# A nanobody against a DUF2513 domain-containing protein

The surface that the nanobody covered on this DUF2513 domain-containing protein consisted of two helical stretches and the short loop between them, a mixture of hydrophobic side chains, lysines and a glutamate. All structures and binding outcomes described here were computed, and none was measured.

Target sequence: MRLNQDCVRQVMLDIEERMPYGGYLAYDQLLDFNAHKQFGSDDVNYCIEKLSEAGFLTTRTFIQSGSKYDVSIESITWQGHLFLDNIRDNESWKKVKQIADKVASASLLVTAELAGKYALSTISKHLGL

Starting nanobody: EVQLVESGGGLVQAGGSLRLSCAASGSIFDYFGLGWYRQAPGKQRVVVASILLFGSKSYSNSVKGRFTISRDNAKNTVYLQMNSLKPEDTAVYYCWLIDEDIEDYWGQGTQVTVSS

Here is the predicted structure of the unmutated complex.
Amino acid sequence: MRLNQDCVRQVMLDIEERMPYGGYLAYDQLLDFNAHKQFGSDDVNYCIEKLSEAGFLTTRTFIQSGSKYDVSIESITWQGHLFLDNIRDNESWKKVKQIADKVASASLLVTAELAGKYALSTISKHLGL
Amino acid sequence: EVQLVESGGGLVQAGGSLRLSCAASGSIFDYFGLGWYRQAPGKQRVVVASILLFGSKSYSNSVKGRFTISRDNAKNTVYLQMNSLKPEDTAVYYCWLIDEDIEDYWGQGTQVTVSS
Repeated sequence: MRLNQDCVRQVMLDIEERMPYGGYLAYDQLLDFNAHKQFGSDDVNYCIEKLSEAGFLTTRTFIQSGSKYDVSIESITWQGHLFLDNIRDNESWKKVKQIADKVASASLLVTAELAGKYALSTISKHLGL
Repeated sequence: EVQLVESGGGLVQAGGSLRLSCAASGSIFDYFGLGWYRQAPGKQRVVVASILLFGSKSYSNSVKGRFTISRDNAKNTVYLQMNSLKPEDTAVYYCWLIDEDIEDYWGQGTQVTVSS
């Protein structure tokens, strides 16, 4: 299954908006995500899995008798917040995607590196550097 | 403005190796990405491998495990080590880079021909 980069961004925005201080987001709260409405459950679940693997989210998996699987989101990590800050702006996101389309892989870590580099370039231009 | 000069192409037997080099006329430190594209006869130019400023490397599925991209910032040069070459790898290989304004720069290309 291919990772949808727009779903990644929207999932991160949805988590930031809804995450209570000191709490977590349970699986059934994920159904209220804007990303769920736009991309569907399979894409959202895949994005959460890959974001956790990349170290941008912490998650907890609950496994019951019969192998039923429930996931809760406990936090956005420091690296996850840095990534989200670099992709929050719509114009920045469009440009990051344009660059990512030109490289050989659109992996999540490659996209995060491009987003960080683009943010630094934007700051340097504003400072005349 | 930036000039890219490829070298290292040629004729090689299947299973062989080649190393492509791309020398840039200026510092490559300031670019978002550097890489190699290829264009097989009658096909569109497609990405093969890329390397970003902070060292992340990406490969197309067709070359993963066989090709290795690298760079030498002191020499303003990017390399493509091509191992286990197949006839399907026959193409013109283009050095590519992209700057912070999302402008592409291309070399003239170097021919790689892999015989059976």

Residues are numbered sequentially along each chain, without an antibody numbering scheme. Every replacement was made in the binder, and each design was compared with the template, meaning the best design up to that point.

At the start, the binder's CDR1 lay against the target's helices, and CDR2 reached from the target's loop to its Glu113 and Lys117. CDR3 spanned the target's Lys95, Lys102 and Lys125. From the framework, Tyr37 hydrogen-bonded to the backbone of target Lys102, and Val47 rested on target Val103 and Ala104.

## Design 1

The binder was altered by p.Ser50Leu/p.Asp101Asn/p.Ile102Val, and its predicted grip on the target loosened. Ser50 had hydrogen-bonded to the backbone of target Ala104, Asp101 had paired with target Lys125, and Ile102 had lain against target Lys95, Gln98 and Ile99. The replacements removed a hydroxyl, a charge and a methyl group, respectively. The variant could not be placed reliably, so the cost of each remained unknown.

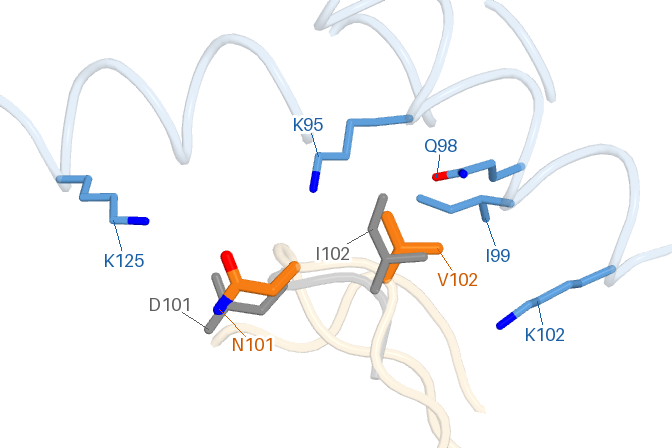
Close-up of p.Asp101Asn/p.Ile102Val near target Lys95, Gln98, Ile99, Lys102 and Lys125, with old side chains gray, new ones orange and target residues blue. These views use one predicted model apiece and draw its polar contacts as dashes; the description keeps to bonds found in a majority of the models.

## Design 2

In the predictions, p.Phe54Leu/p.Ser56Gly/p.Ile102Phe appeared to compromise binding. Phe54 had leaned on target Glu113 and bonded to it through the backbone, while Ser56 had offered it another hydrogen bond. Glycine has no hydroxyl, and a ring at 102 may have fitted poorly against the helix, but no dependable pose emerged to test either idea.

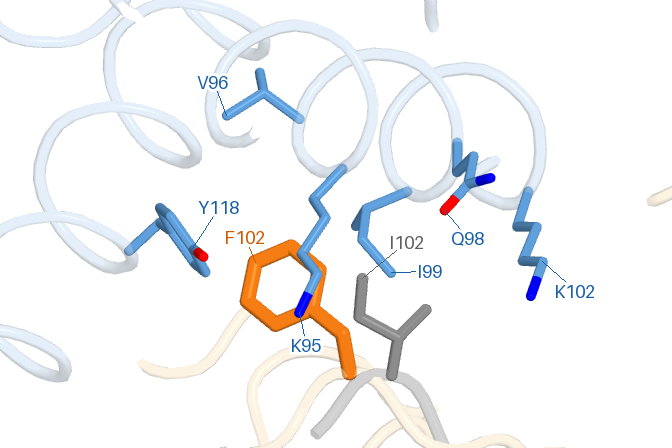
The p.Ile102Phe replacement beside target Lys95, Gln98, Ile99 and Lys102.

## Design 3

Introducing p.Leu52Phe left the modelled hold on the target about as it was. The ring kept leucine's contacts with target Glu113 and Leu114 and also reached Val103 and Val110. However, binder Ser50 lost its hydrogen bond to target Ala104, which may have offset the added hydrophobic contact. The template kept leucine.

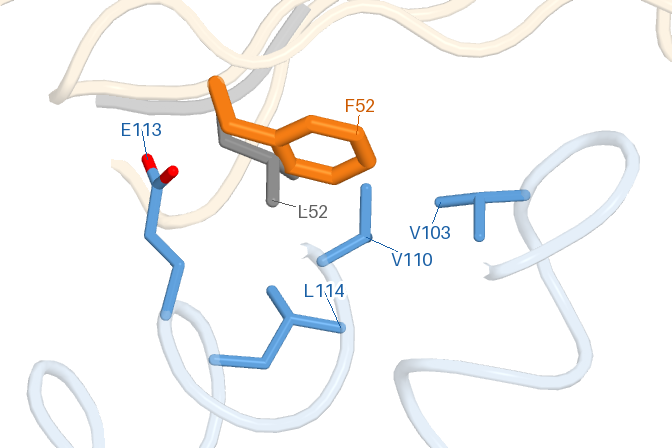
The p.Leu52Phe replacement among target Val103, Val110, Glu113 and Leu114.

## Design 4

Given p.Leu53Gln/p.Trp96Leu/p.Asp104Trp, binding was expected to diminish. Leu53 had lain along target Lys117 and Trp96 along target Lys102, which also formed a salt bridge with Asp104. Lysine offers both a greasy stem and a charged tip, and these replacements plausibly served both less well. The variant's position was too uncertain to say more.

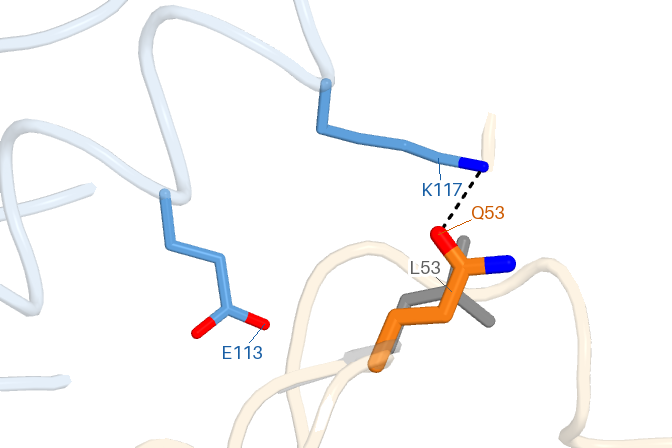
The p.Leu53Gln replacement near target Glu113 and Lys117.

## Design 5

For p.Asp30Glu/p.Ser50Met/p.Ile102Glu, the computed result was weaker binding. Asp30 had only grazed target Lys117. Methionine removed the hydroxyl at 50, and glutamate put a charge where Ile102 had covered target Ile99. Either could have been costly, but again there was no trustworthy pose.

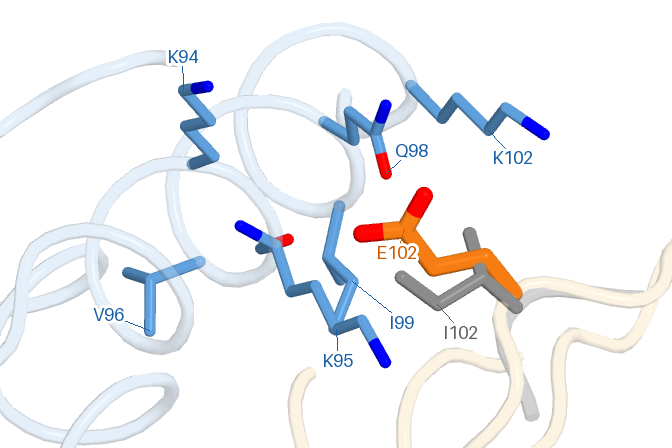
The p.Ile102Glu variant laid onto the earlier design's pose, near target Lys95, Gln98, Ile99 and Lys102.

## Design 6

Grafting p.Leu34Met onto the template greatly improved its predicted grip. Neither side chain made steady contact with the target. Elsewhere, binder Asp30 gained a salt bridge to target Lys117, and Ser58 came away from target Ala104. This CDR1 position usually faces the nanobody's core, so methionine may have adjusted how the loop sat, though the contacts hardly explained so large a gain. This design became the template.

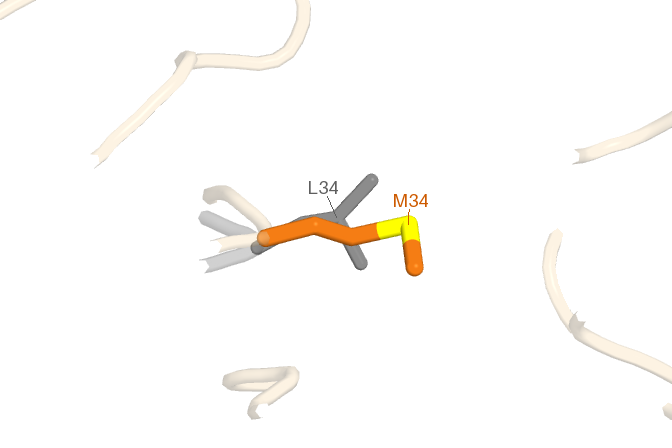
The p.Leu34Met replacement, with no target residue close enough to be drawn.

## Design 7

The binder next received p.Phe32Pro, which loosened its predicted grip. Phe32 had spread across target Ile99, Leu114, Lys117 and Tyr118, whereas proline reached only Ile99. The salt bridges from binder Asp30 and Asp101 also disappeared, despite new hydrogen bonds in CDR2. The ring probably filled a hydrophobic patch between the helices that the small, rigid proline could not.

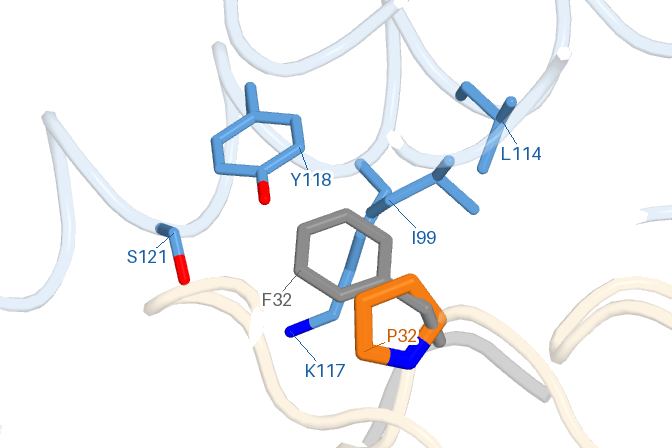
The p.Phe32Pro replacement facing target Ile99, Leu114, Lys117 and Tyr118.

## Design 8

As modelled, p.Tyr31Arg/p.Phe32Tyr/p.Leu52Val appeared to compromise binding severely. Arg31 lost tyrosine's glancing contact with target Lys117, and Tyr32 no longer reached target Leu114. Val52 touched target Val103 and Leu114 but gave up Glu113. A positive charge near lysine, a hydroxyl in a hydrophobic patch and a shorter side chain at 52 could all have contributed.

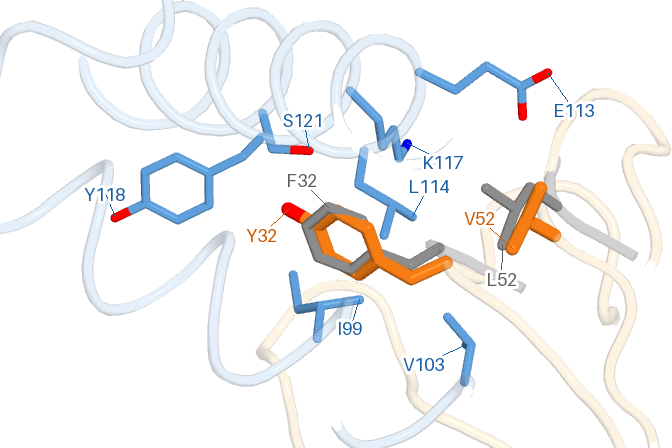
The p.Phe32Tyr/p.Leu52Val replacements with target Ile99, Val103, Glu113, Leu114, Lys117 and Tyr118.

## Design 9

The combination p.Leu53Phe/p.Ser58Gly/p.Glu100Asp left the predicted hold tighter than the template's. Phe53 lay along target Lys117 as leucine had, offering its stem a broader face. Gly58 gave up serine's contact with target Ser105 and merely brushed Ala104. Glu100 had skimmed target Ser121 and Lys125, but the shorter Asp100 settled against Lys125 with a backbone hydrogen bond. No replacement could be credited alone, and all three joined Met34 in the new template.

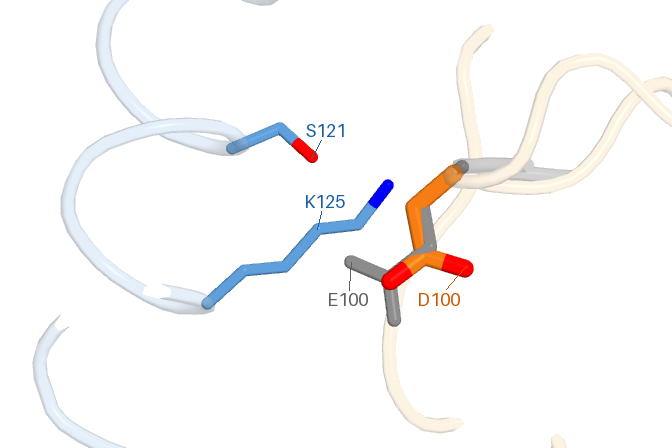
The p.Glu100Asp replacement beside target Ser121 and Lys125.

## Design 10

With p.Ser50Thr/p.Ser56Asn/p.Asp104Ala, diminished binding was expected. Thr50 preserved serine's contacts with target Val103 and Ala104, and Asn56 still bonded to target Glu113, now through the backbone as well. Alanine at 104, however, lost both the packing and the salt bridge with target Lys102. That loss was the likeliest cause, although it was not tested separately.

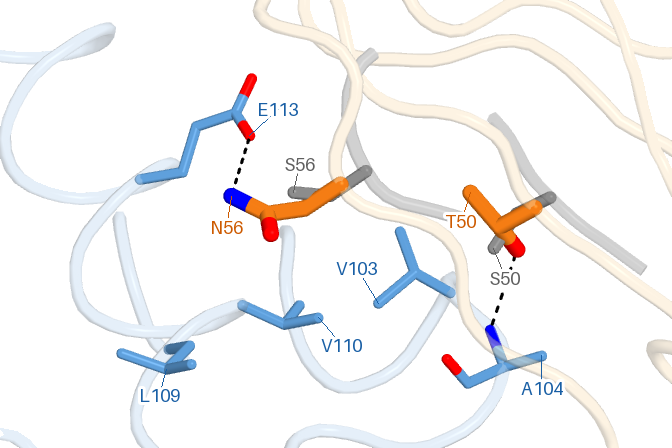
The p.Ser50Thr/p.Ser56Asn replacements near target Val103, Ala104, Val110 and Glu113.

## Design 11

Weaker binding was computed for p.Gly58Leu. Leucine reached target Val103 and Val110, which glycine had not. Yet binder Val47 lost target Val103, Phe32 lost target Leu114, and the Ser50 hydrogen bond moved from the target's Ala104 backbone to that of Val103. The added bulk seemed to shift the binder's seating on the loop.

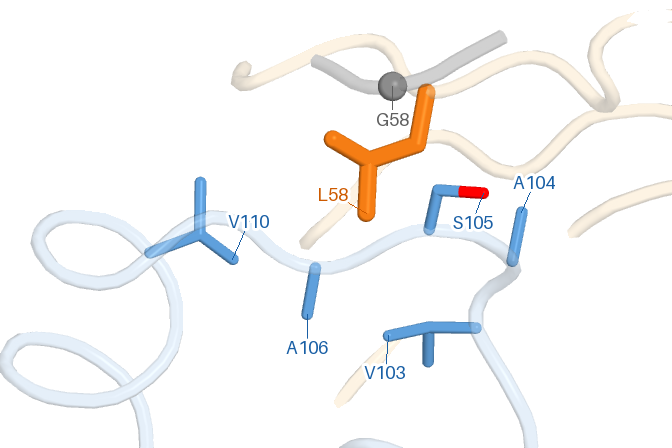
The p.Gly58Leu replacement against target Val103, Ala104, Ser105 and Val110.

## Design 12

Adding p.Tyr31Arg alone to the template loosened its modelled grip. Like tyrosine, arginine only skirted target Lys117. Binder Asp100 gained a salt bridge to that lysine and a hydrogen bond to target Ser121, while Phe32 lost target Leu114 and Ile102 lost target Gln98. Positive charge may suit this lysine-rich face poorly, but the local contacts did not settle the cause.

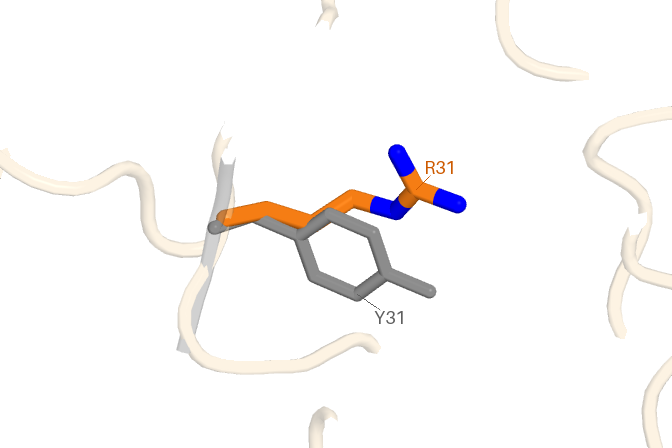
The p.Tyr31Arg replacement, with no target residue near enough to be shown.

## Design 13

The binder was altered by p.Gly55Leu/p.Ser56Gly/p.Gly58Ala, and its predicted grip became far looser. Position 55 traded a faint contact with target Glu113 for one with Val110, Gly56 lost serine's hydrogen bond to Glu113, and Ala58 only brushed the target's loop. Binder Leu52 also left Glu113, and Ser50 lost its bond to target Ala104. Moving the glycines may have reshaped the CDR2 turn, weakening its attachment to both helix and loop.

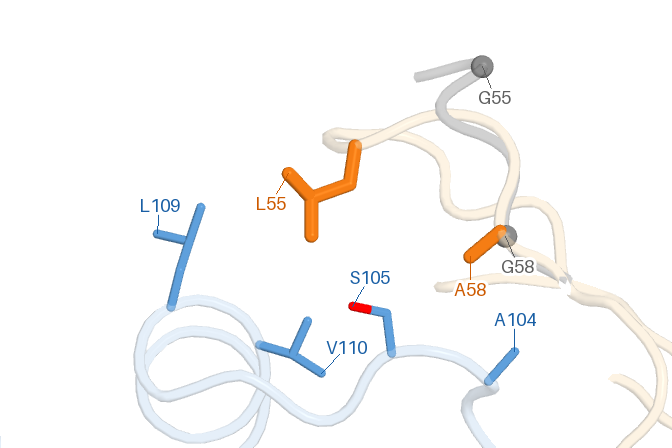
The p.Gly55Leu/p.Gly58Ala replacements near target Ala104, Ser105, Leu109 and Val110, with the old binder laid onto the new pose.

## Design 14

By prediction, p.Tyr59Ile appeared to be neutral. Tyrosine had made only marginal contact with target Ala104 and Ser105. Ile59 formed a backbone hydrogen bond to Ser105, and binder Leu52 reached target Val110, without evident benefit. The template kept tyrosine.

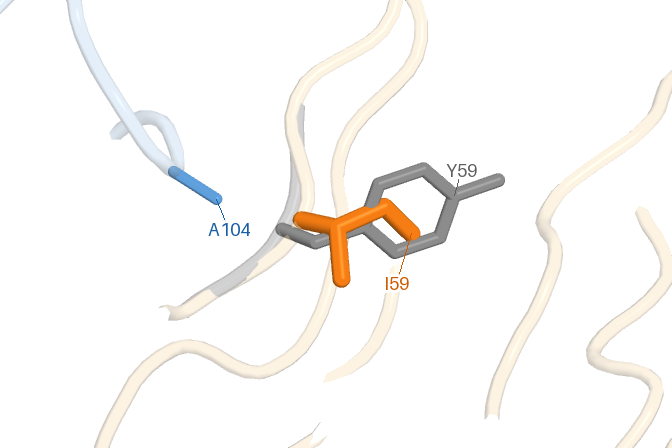
The p.Tyr59Ile replacement near target Ala104.

## Design 15

The replacement p.Gly58Arg left the computed hold looser. Unlike glycine, arginine lay against target Ala104 and Val110 and bonded to the Ser105 backbone. Meanwhile, binder Leu52 moved from target Glu113 and Leu114 to Val110, Phe53 took over its former partners, and Phe54 lost target Lys117. As with leucine, a large side chain here apparently gained contacts by displacing its neighbours.

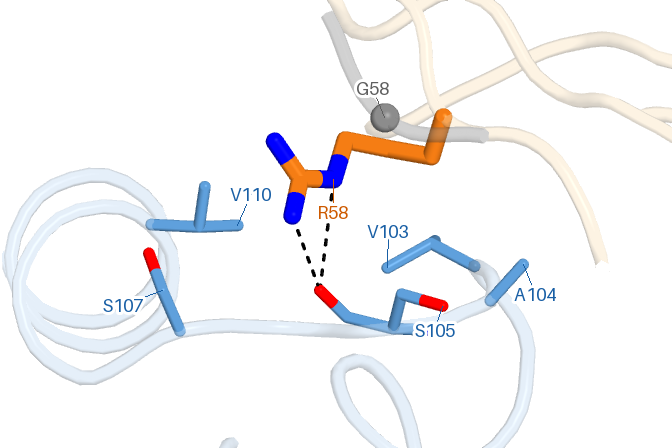
The p.Gly58Arg replacement beside target Ala104, Ser105 and Val110.

## Design 16

Given p.Ser50Phe/p.Tyr59Trp/p.Asp100Thr, poorer binding was expected. Phe50 covered target Val103, Ser105 and Val110 but lacked serine's hydrogen bond. Trp59 drifted out of contact, and Thr100 lost aspartate's bond to target Lys125. Binder Val47, Trp96 and Ile98 also came away from target Val103, Lys102 and Ile99, respectively. The ring at 50 may have propped the surfaces apart, though its effect was not isolated.

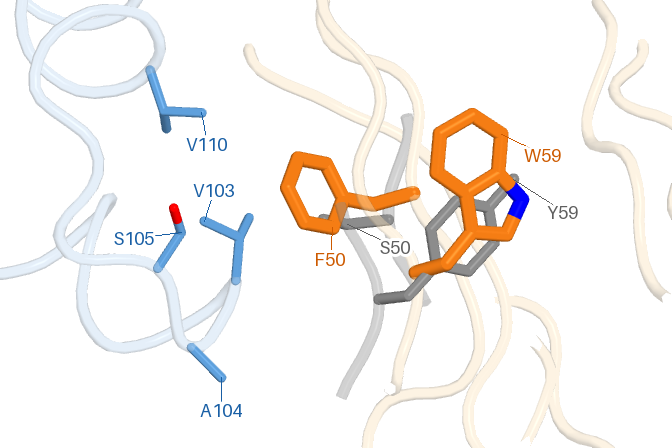
The p.Ser50Phe/p.Tyr59Trp replacements near target Val103, Ala104, Ser105 and Val110.

## Design 17

Essentially unaltered binding was computed for p.Tyr59Phe. Phenylalanine skimmed target Ala104 and Ser105 just as tyrosine had, suggesting that the hydroxyl contributed little. The template was retained.

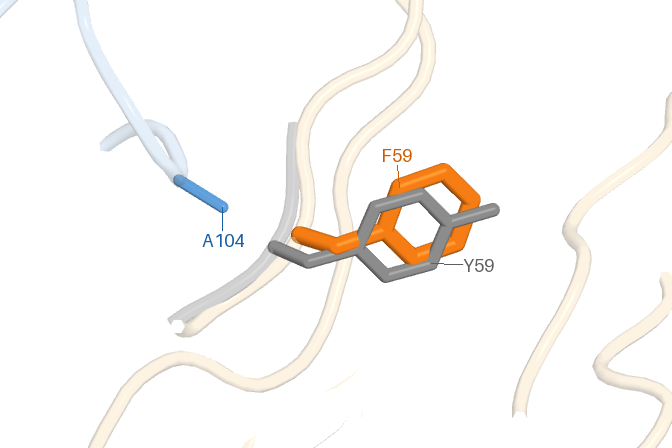
The p.Tyr59Phe replacement near target Ala104.

## The best design

Design 9 was the best overall, carrying p.Leu34Met/p.Leu53Phe/p.Ser58Gly/p.Glu100Asp. Its predicted binding was far better than that of the starting nanobody, although the interface was modelled with only moderate confidence.

Final nanobody: EVQLVESGGGLVQAGGSLRLSCAASGSIFDYFGMGWYRQAPGKQRVVVASILFFGSKGYSNSVKGRFTISRDNAKNTVYLQMNSLKPEDTAVYYCWLIDDDIEDYWGQGTQVTVSS

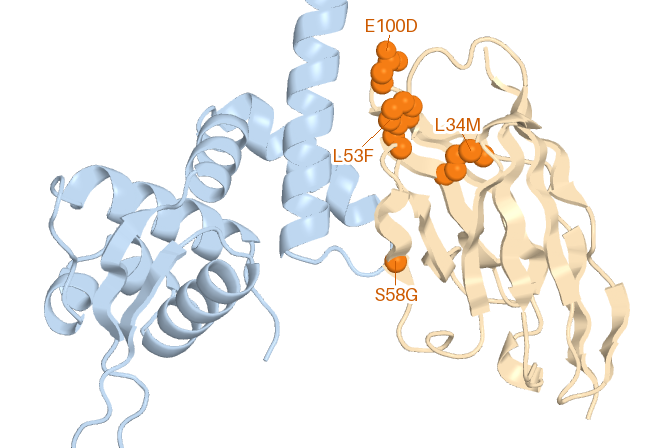
The whole final complex, with the target pale blue, the binder pale orange and side chains that differ from the start as orange spheres.

## What the predictions favored

The predictions favored hydrophobic cover for the target's helices. Binder Phe32 spanned target Ile99, Leu114, Lys117 and Tyr118, while leucine or phenylalanine at 52 covered target Leu114. Binder Phe53 and Phe54 lay along target Lys117, Trp96 and Ile98 along target Lys102, and Ile102 against target Ile99. Behind the interface, methionine at 34 gave the largest single gain.

Acidic residues complemented the target's lysines, with binder Asp30 meeting Lys117, Asp100 and Asp101 meeting Lys125, and Asp104 meeting Lys102. A hydrogen-bonding side chain at 56 suited target Glu113. Along the target's loop, where the framework's Tyr37 and Val47 also sat, small residues fared best, namely serine at 50 and glycine at 58. Most of these preferences rested on modelled contacts and combined replacements, and so remained tentative.

The clearest things to avoid were proline at 32, arginine at 31 and bulk at 58, whereas position 59 tolerated both isoleucine and phenylalanine. New contacts brought no predicted benefit when they came at the expense of the binder's existing fit against the helices and loop.